The target is the protein archease.

Target sequence: MRGIVTVHYETFEHESDIGIRGFGQTIEEAFENAAIALYSVMVNVGSIAPRDARTFSVTAPDRELLFVEWLNALLSLSDIEHMVFARFEVIISGMSLTGRAWGEHLDHLRHQPRVEIKAATYHMLSVKKEHDLFVAQCVVDV

Starting minibinder sequence: DEEIVVRERNLRFVARPKRTRDGYPYLSVDLEGDGDASFQEAARKARELALARGYRPPLQVFIQPRPRQ

The predicted pose of the binder on its target:
């Protein structure tokens, strides 16, 4: 019996910017894992205590644009609340996404900020099921 | 901009239109109670009423649940 190796998210270089990917058995899980990738670019994501929750909603005309809105809502939320997040929950119903994120106020010493992400973009944007795995990806603007 | 207030028997919230530092509009919603169905309905209703007042998509909705008072 072969062991299972699970990759939940990854990042990749794209010229002066960074690409992110989330993987999951569902589209929601892929979105959740892409959010972990997003914060892994900006901070030491392993140092974030998932202490306080925030809830939000976005809409978009299709699932690729919904992915971009998901990431951009998280960036807005971090800016508004001065928070970083490490745990995520996504519920998609039609053209709407309800998100919940758990994290804490940014601590410059403990979280070790690296780079600020300005926005999730439409470059290399894709939300697909490949074989048995959903993959959500895009380039983020740093 | 003016607050959006809803006080129905099963849905009570105040939504405040705001902007991010980059100028993107969003709604800050103080929702009485705590439940997934209430979150989705509050977001839908708040967005509907904001669009009626001239806000345009995309419109991010951030929800803060509050204990009943």
């Amino acid at each position: 019996m072969r062991g299972i190796v699970t990759v939940h998210y990854e990042t990749f270089e794209h010229e002066s910017d960074i690409g992110i990917r989330g993987f999951g058995q569902t589209i929601e899980e892929a979105f959740e894992n892409a959010a972990i990738a997003l914060y892994s670019v900006m901070v030491n994501v392993g140092s974030i205590a998932p202490r306080d929750a925030r809830t939000f909603s976005v809409t978009a005309p299709d699932r690729e644009l919904l992915f971009v809105e998901w990431l951009n809502a998280l960036l807005s939320l971090s800016d508004i609340e001065h928070m970083v997040f490490a745990r995520f929950e996504v519920i998609i119903s039609g053209m709407s996404l309800t998100g919940r994120a758990w994290g804490e106020h940014l601590d410059h010493l403990r979280h070790q900020p690296r780079v600020e992400i300005k926005a999730a973009t439409y470059h290399m944007l894709s939300v697909k099921k490949e074989h048995d795995l959903f993959v959500a990806q895009c380039v983020v603007d740093v | 901009d003016e607050e959006i207030v809803v006080r129905e028997r099963n849905l009570r919230f105040v939504a405040r239109p705001k902007r991010t530092r980059d100028g993107y509009p969003y709604l800050s919603v103080d929702l009485e109670g705590d439940g997934d169905a209430s979150f989705q309905e509050a977001a839908r209703k708040a967005r509907e009423l904001a669009l009626a007042r001239g806000y345009r998509p995309p419109l991010q909705v951030f929800i803060q649940p509050r204990p009943r008072q």

All structures and binding effects described here are computed estimates that only experiments could confirm.

## Variant 1: Phe62Met

Phe62Met ranks lower than the starting design, which remains the template, the best design so far and the basis for the next mutation. Phe62, on binder strand 4, rests against the target's Phe56, Leu77 and Ile80. With methionine the complex cannot be modelled reliably, which suggests that a flexible chain suits this hydrophobic patch less well than a flat ring.

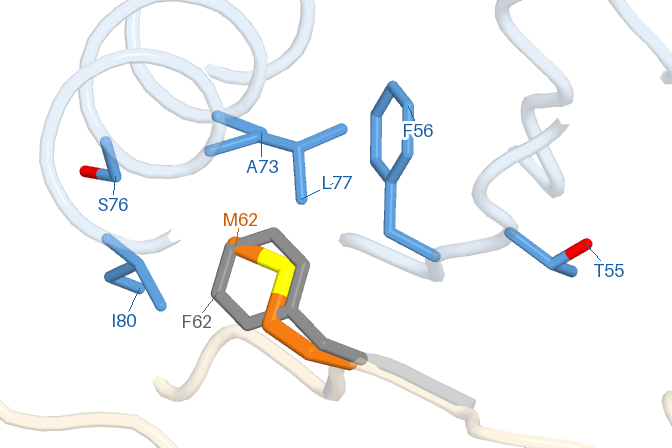
Phe62Met, with the old side chain in gray, the new one in orange and target residues, including Phe56, Leu77 and Ile80, in blue. Here and below, any dashes link polar atoms that lie close in one sampled model; a bond that most other predictions lack is treated as absent in the text.

## Variant 2: Ala43Leu

Predicted affinity decreases with Ala43Leu. The alanine, in binder helix 1, only grazes target Ser57, and the variant has no dependable binding geometry. There may be too little room for leucine.

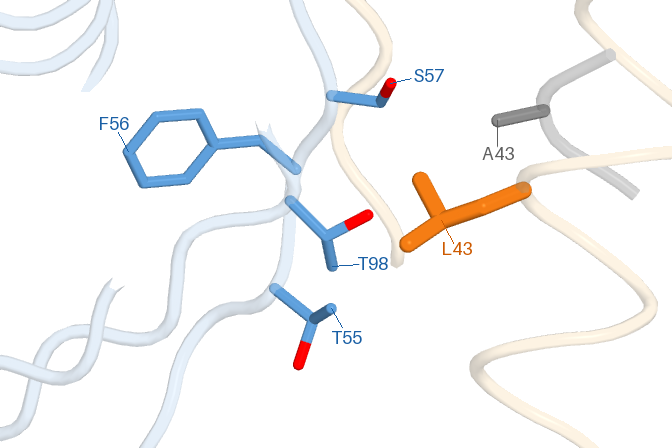
Ala43Leu beside target Thr55, Phe56, Ser57 and Thr98.

## Variant 3: Arg47Tyr

Arg47Tyr is predicted to bind much more weakly. From helix 1, Arg47 hydrogen-bonds to the backbone and side chain of target Ser57 and lies against Thr59. The variant's placement is uncertain, but a rigid phenol probably cannot reproduce the bonds made by arginine's long, donor-rich side chain.

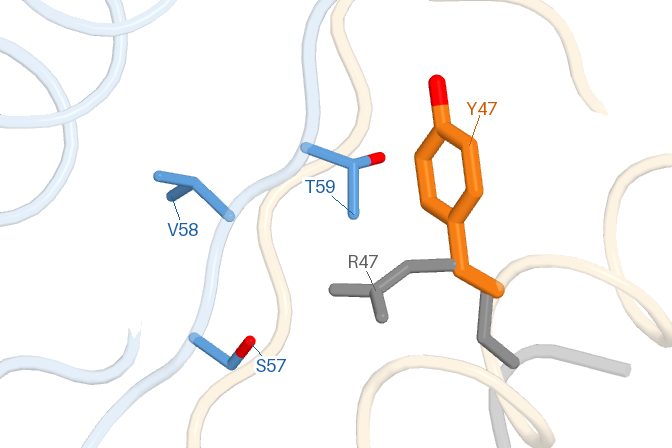
Arg47Tyr with target Ser57, Val58 and Thr59.

## Variant 4: Phe62Val

Phe62Val ranks far below the template. No convincing complex emerges, and valine, although hydrophobic, is probably too short to span target Phe56, Leu77 and Ile80 as the ring does.

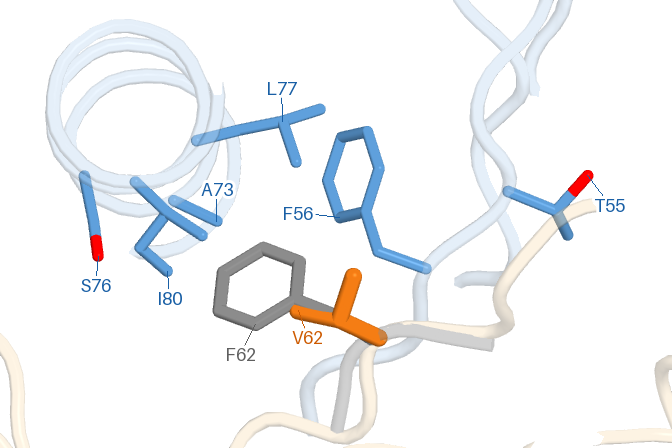
Phe62Val near target Phe56, Leu77 and Ile80.

## Variant 5: Val61Asn

With Val61Asn, predicted affinity falls sharply. Val61 pairs its backbone with that of target Ser57, joining binder strand 4 to a target strand. Asparagine has the same backbone groups but favors strands less, so it may destabilize the pairing, although the variant's model is too uncertain to show this.

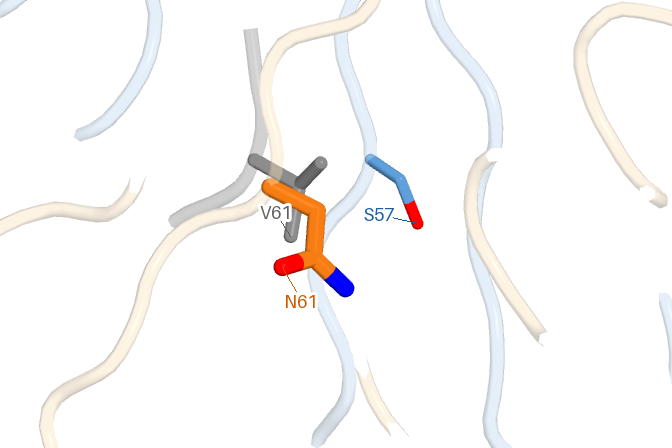
Val61Asn near target Ser57, with the variant superimposed on the template's pose.

## Variant 6: Asp22Arg

Asp22Arg is predicted to bind more tightly and becomes the template. The aspartate, in a binder loop, has no lasting contact with the target, whereas arginine forms a salt bridge with target Glu116 and lies along Lys118. Longer reach and a charge complementary to the glutamate plausibly account for the gain.

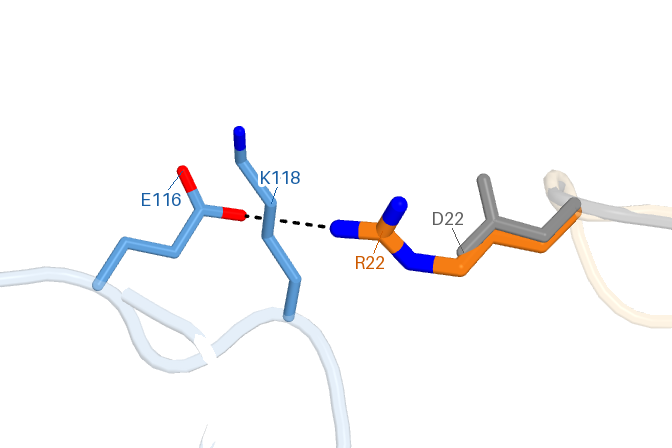
Asp22Arg with target Glu116 and Lys118.

## Variant 7: Tyr26Trp

Tyr26Trp ranks far lower than the new template. Tyr26, on strand 3, sits against target Ile80. The bulkier indole may fit poorly there, but the variant cannot be positioned well enough to assign contacts.

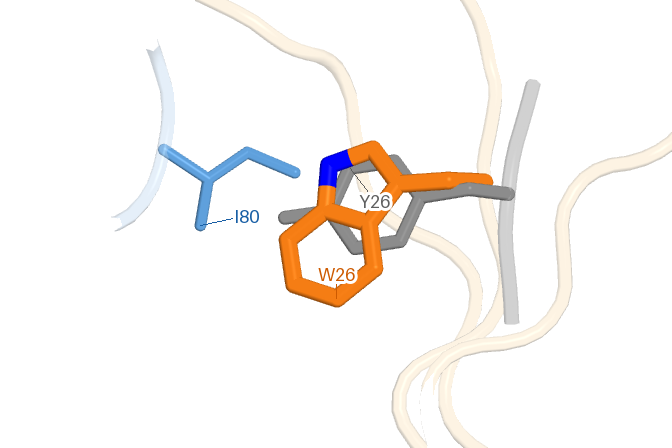
Tyr26Trp beside target Ile80.

## Variant 8: Gln40Asn

Shortening a helix 1 side chain through Gln40Asn lowers predicted affinity. Glutamine packs against target Thr98, while asparagine hydrogen-bonds to it. The new bond apparently does not repay the lost packing, perhaps because both polar groups must first give up water.

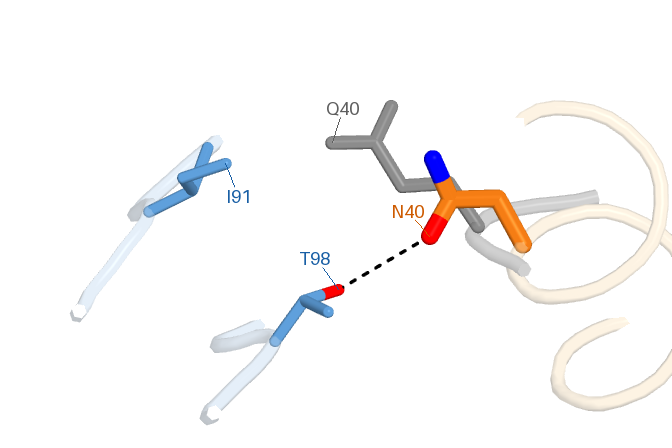
Gln40Asn with target Ile91 and Thr98.

## Variant 9: Gln40Val

Gln40Val is also predicted to bind worse. Valine scarcely reaches target Thr98, which glutamine contacts well. Since a polar and a nonpolar replacement both fall short, glutamine's length seems to matter.

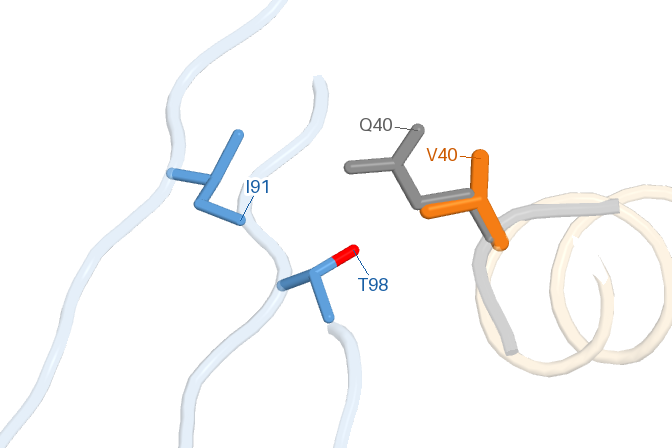
Gln40Val with target Ile91 and Thr98.

## Variant 10: Arg21Asp

The charge reversal Arg21Asp ranks lower. In the binder loop, Arg21 lies against target Asp79 and forms salt bridges with it and Glu116. Aspartate instead puts a negative charge near Asp79, probably turning attraction into repulsion. Binder Arg22 also loses its contact with target Lys118.

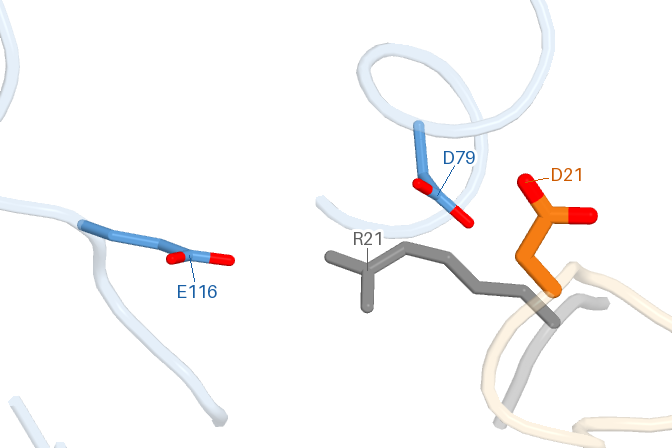
Arg21Asp near target Asp79 and Glu116.

## Variant 11: Tyr24Arg

Predicted affinity increases greatly with Tyr24Arg, which joins Asp22Arg in the template. The tyrosine, on strand 3, makes no consistent target contact, while arginine settles against Asn72 on the target helix. That contact may help, but it is modest for so large a gain, and removing the ring could matter too.

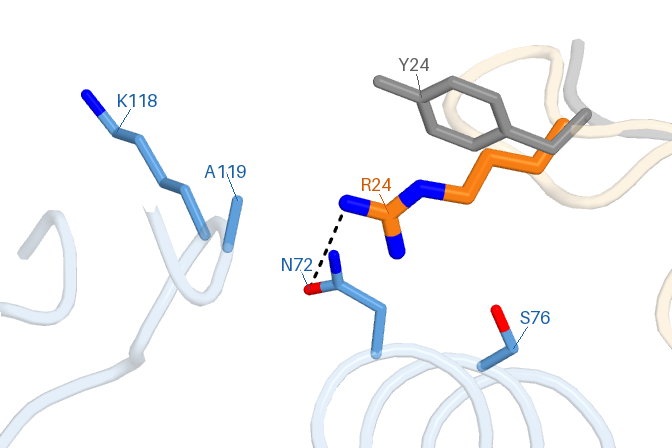
Tyr24Arg among target Asn72, Ser76, Lys118 and Ala119.

## Variant 12: Tyr26Trp with Arg24 present

Repeated on the updated template, Tyr26Trp is again predicted to bind far worse. This time tryptophan is seen resting on target Ile80, just as tyrosine does, so the contacts do not explain the loss.

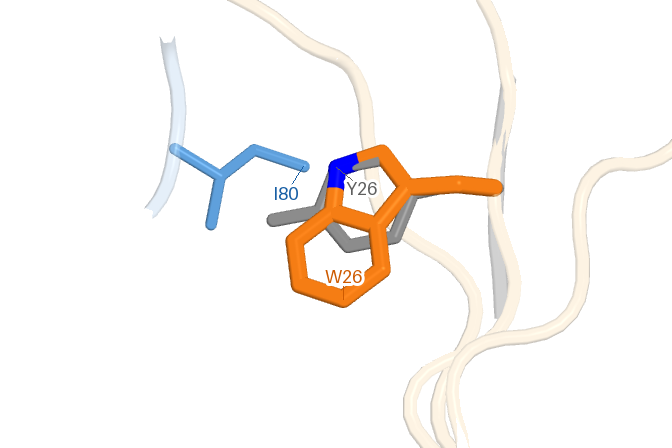
Tyr26Trp next to target Ile80.

## Variant 13: Phe62Leu

Phe62Leu causes a large decrease in predicted affinity. In this template the ring contacts target Phe56, Ala73, Ser76, Leu77 and Ile80, of which leucine keeps only Leu77 and Ile80. Binder Gln60 shifts its hydrogen bond from target Ser76 to the Ala73 backbone and meets Val58. Binder Arg24 gains a hydrogen bond to Ser76, and binder Asp36 loses its salt bridge with target Arg100. The added contacts apparently cannot make up for an incompletely filled site between the target's strand and helix.

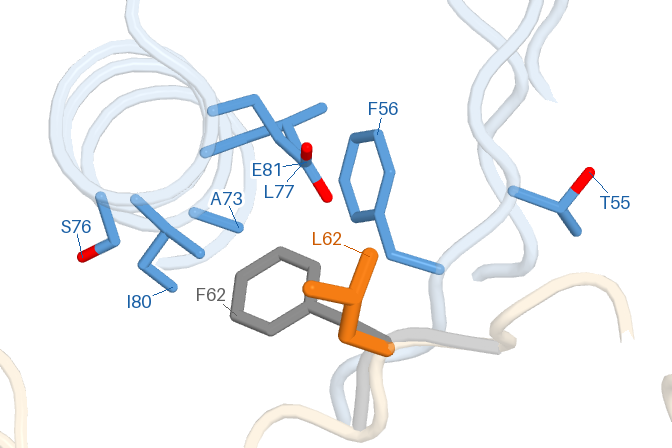
Phe62Leu with target Phe56, Ala73, Ser76, Leu77 and Ile80.

## Variant 14: Tyr26Thr

Tyr26Thr ranks much lower. Threonine retains a hydroxyl but only brushes target Ile80, which tyrosine covers. Taken with the tryptophan results, this suggests a need for tyrosine's particular size and shape.

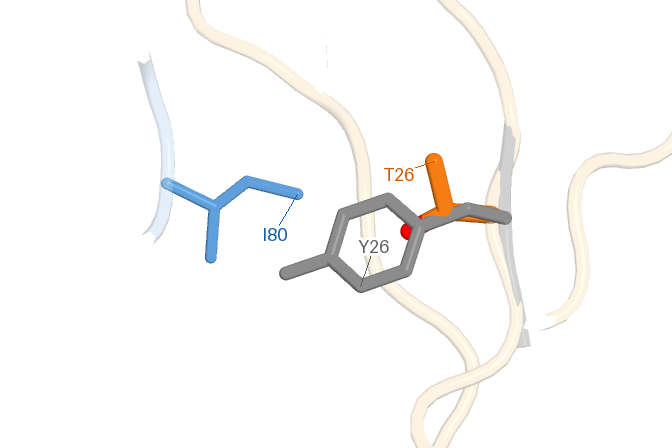
Tyr26Thr beside target Ile80.

## Variant 15: Arg24Val

Arg24Val leaves predicted affinity essentially unchanged, and the template keeps arginine. Valine gives up the packing on target Asn72 for a faint contact with Ser76, and the salt bridge from binder Asp36 to target Arg100 disappears. Neither lost interaction therefore seems essential, and the earlier gain at position 24 may owe more to removing tyrosine than to adding arginine.

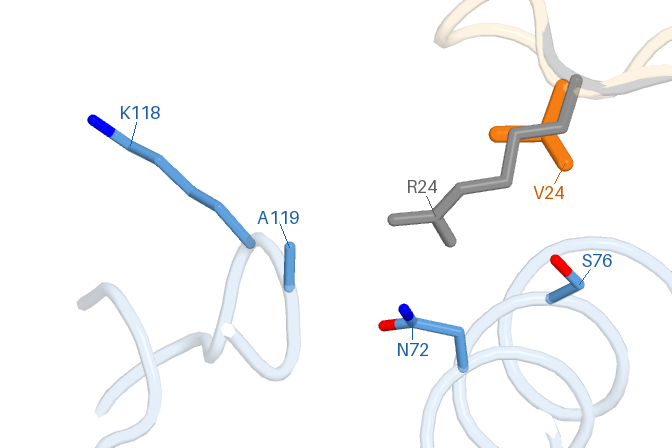
Arg24Val among target Asn72, Ser76, Lys118 and Ala119.

## Variant 16: Thr20Tyr

Thr20Tyr, on strand 2, is predicted to bind more weakly. Threonine touches target Ser76 and Ile80, whereas tyrosine touches Asp79 and Ile80. Binder Arg21 loses its packing on Asp79 and its salt bridge with target Glu116, and binder Arg22 leaves target Lys118. The ring seems to crowd the neighboring loop, a cost that a new contact between binder Asp36 and target Ile91 does not offset.

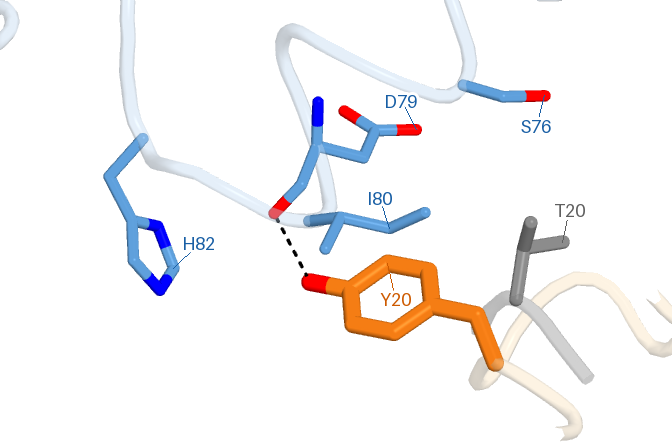
Thr20Tyr with target Ser76, Asp79, Ile80 and His82.

## Variant 17: Phe39Ile

Phe39Ile ranks higher and is carried forward. Both side chains reach from helix 1 to target Thr55, but with isoleucine, binder Val61 also packs against target Ser57. The smaller residue may let the paired strands sit together more closely.

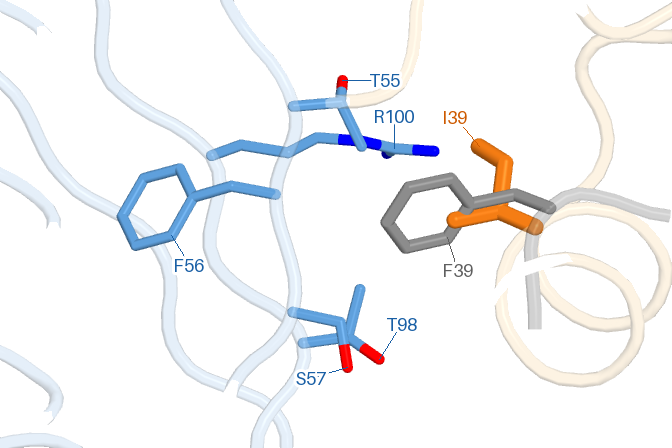
Phe39Ile near target Thr55, Ser57, Thr98 and Arg100.

## What archease asks of a binder

The best design in the series is Asp22Arg+Tyr24Arg+Phe39Ile. It is predicted to bind far more tightly than the starting design, and its interface is modelled with confidence.

Final sequence: DEEIVVRERNLRFVARPKRTRRGRPYLSVDLEGDGDASIQEAARKARELALARGYRPPLQVFIQPRPRQ

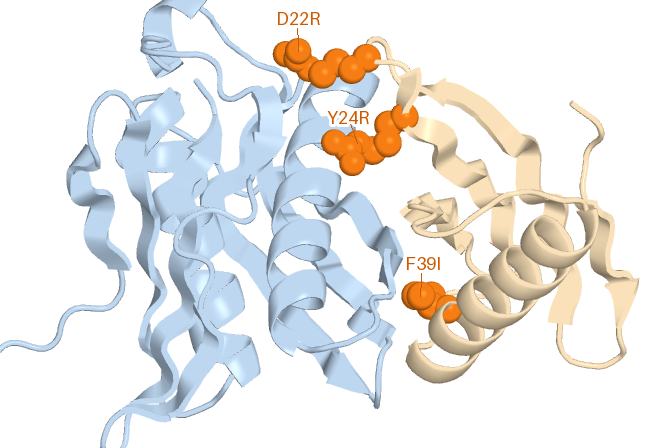
The final complex, with the target in pale blue, the binder in pale orange and the side chains that differ from the start as orange spheres.

The predictions favor a binder strand whose Val61 and Ile63 pair with the backbone of target Ser57 and Thr55. Between them, Phe62 fills the hydrophobic site spanning the target's strand and helix, while binder Tyr26 covers target Ile80. Both aromatic residues outrank every replacement tried. Binder helix 1 does best with isoleucine at 39, the reach of glutamine at 40, a small alanine at 43 and a hydrogen-bonding arginine at 47. In the loop, arginines at 21 and 22 complement target Asp79 and Glu116, and nearby position 24 accepts either arginine or valine.

The predictions disfavor acidic residues at binder positions 21 and 22, tyrosine at 20, 24 or 47, extra bulk at 43, shorter side chains at 40 and asparagine at 61. They also weigh against aliphatic substitutes for Phe62, and against either a larger ring or a short side chain in place of Tyr26.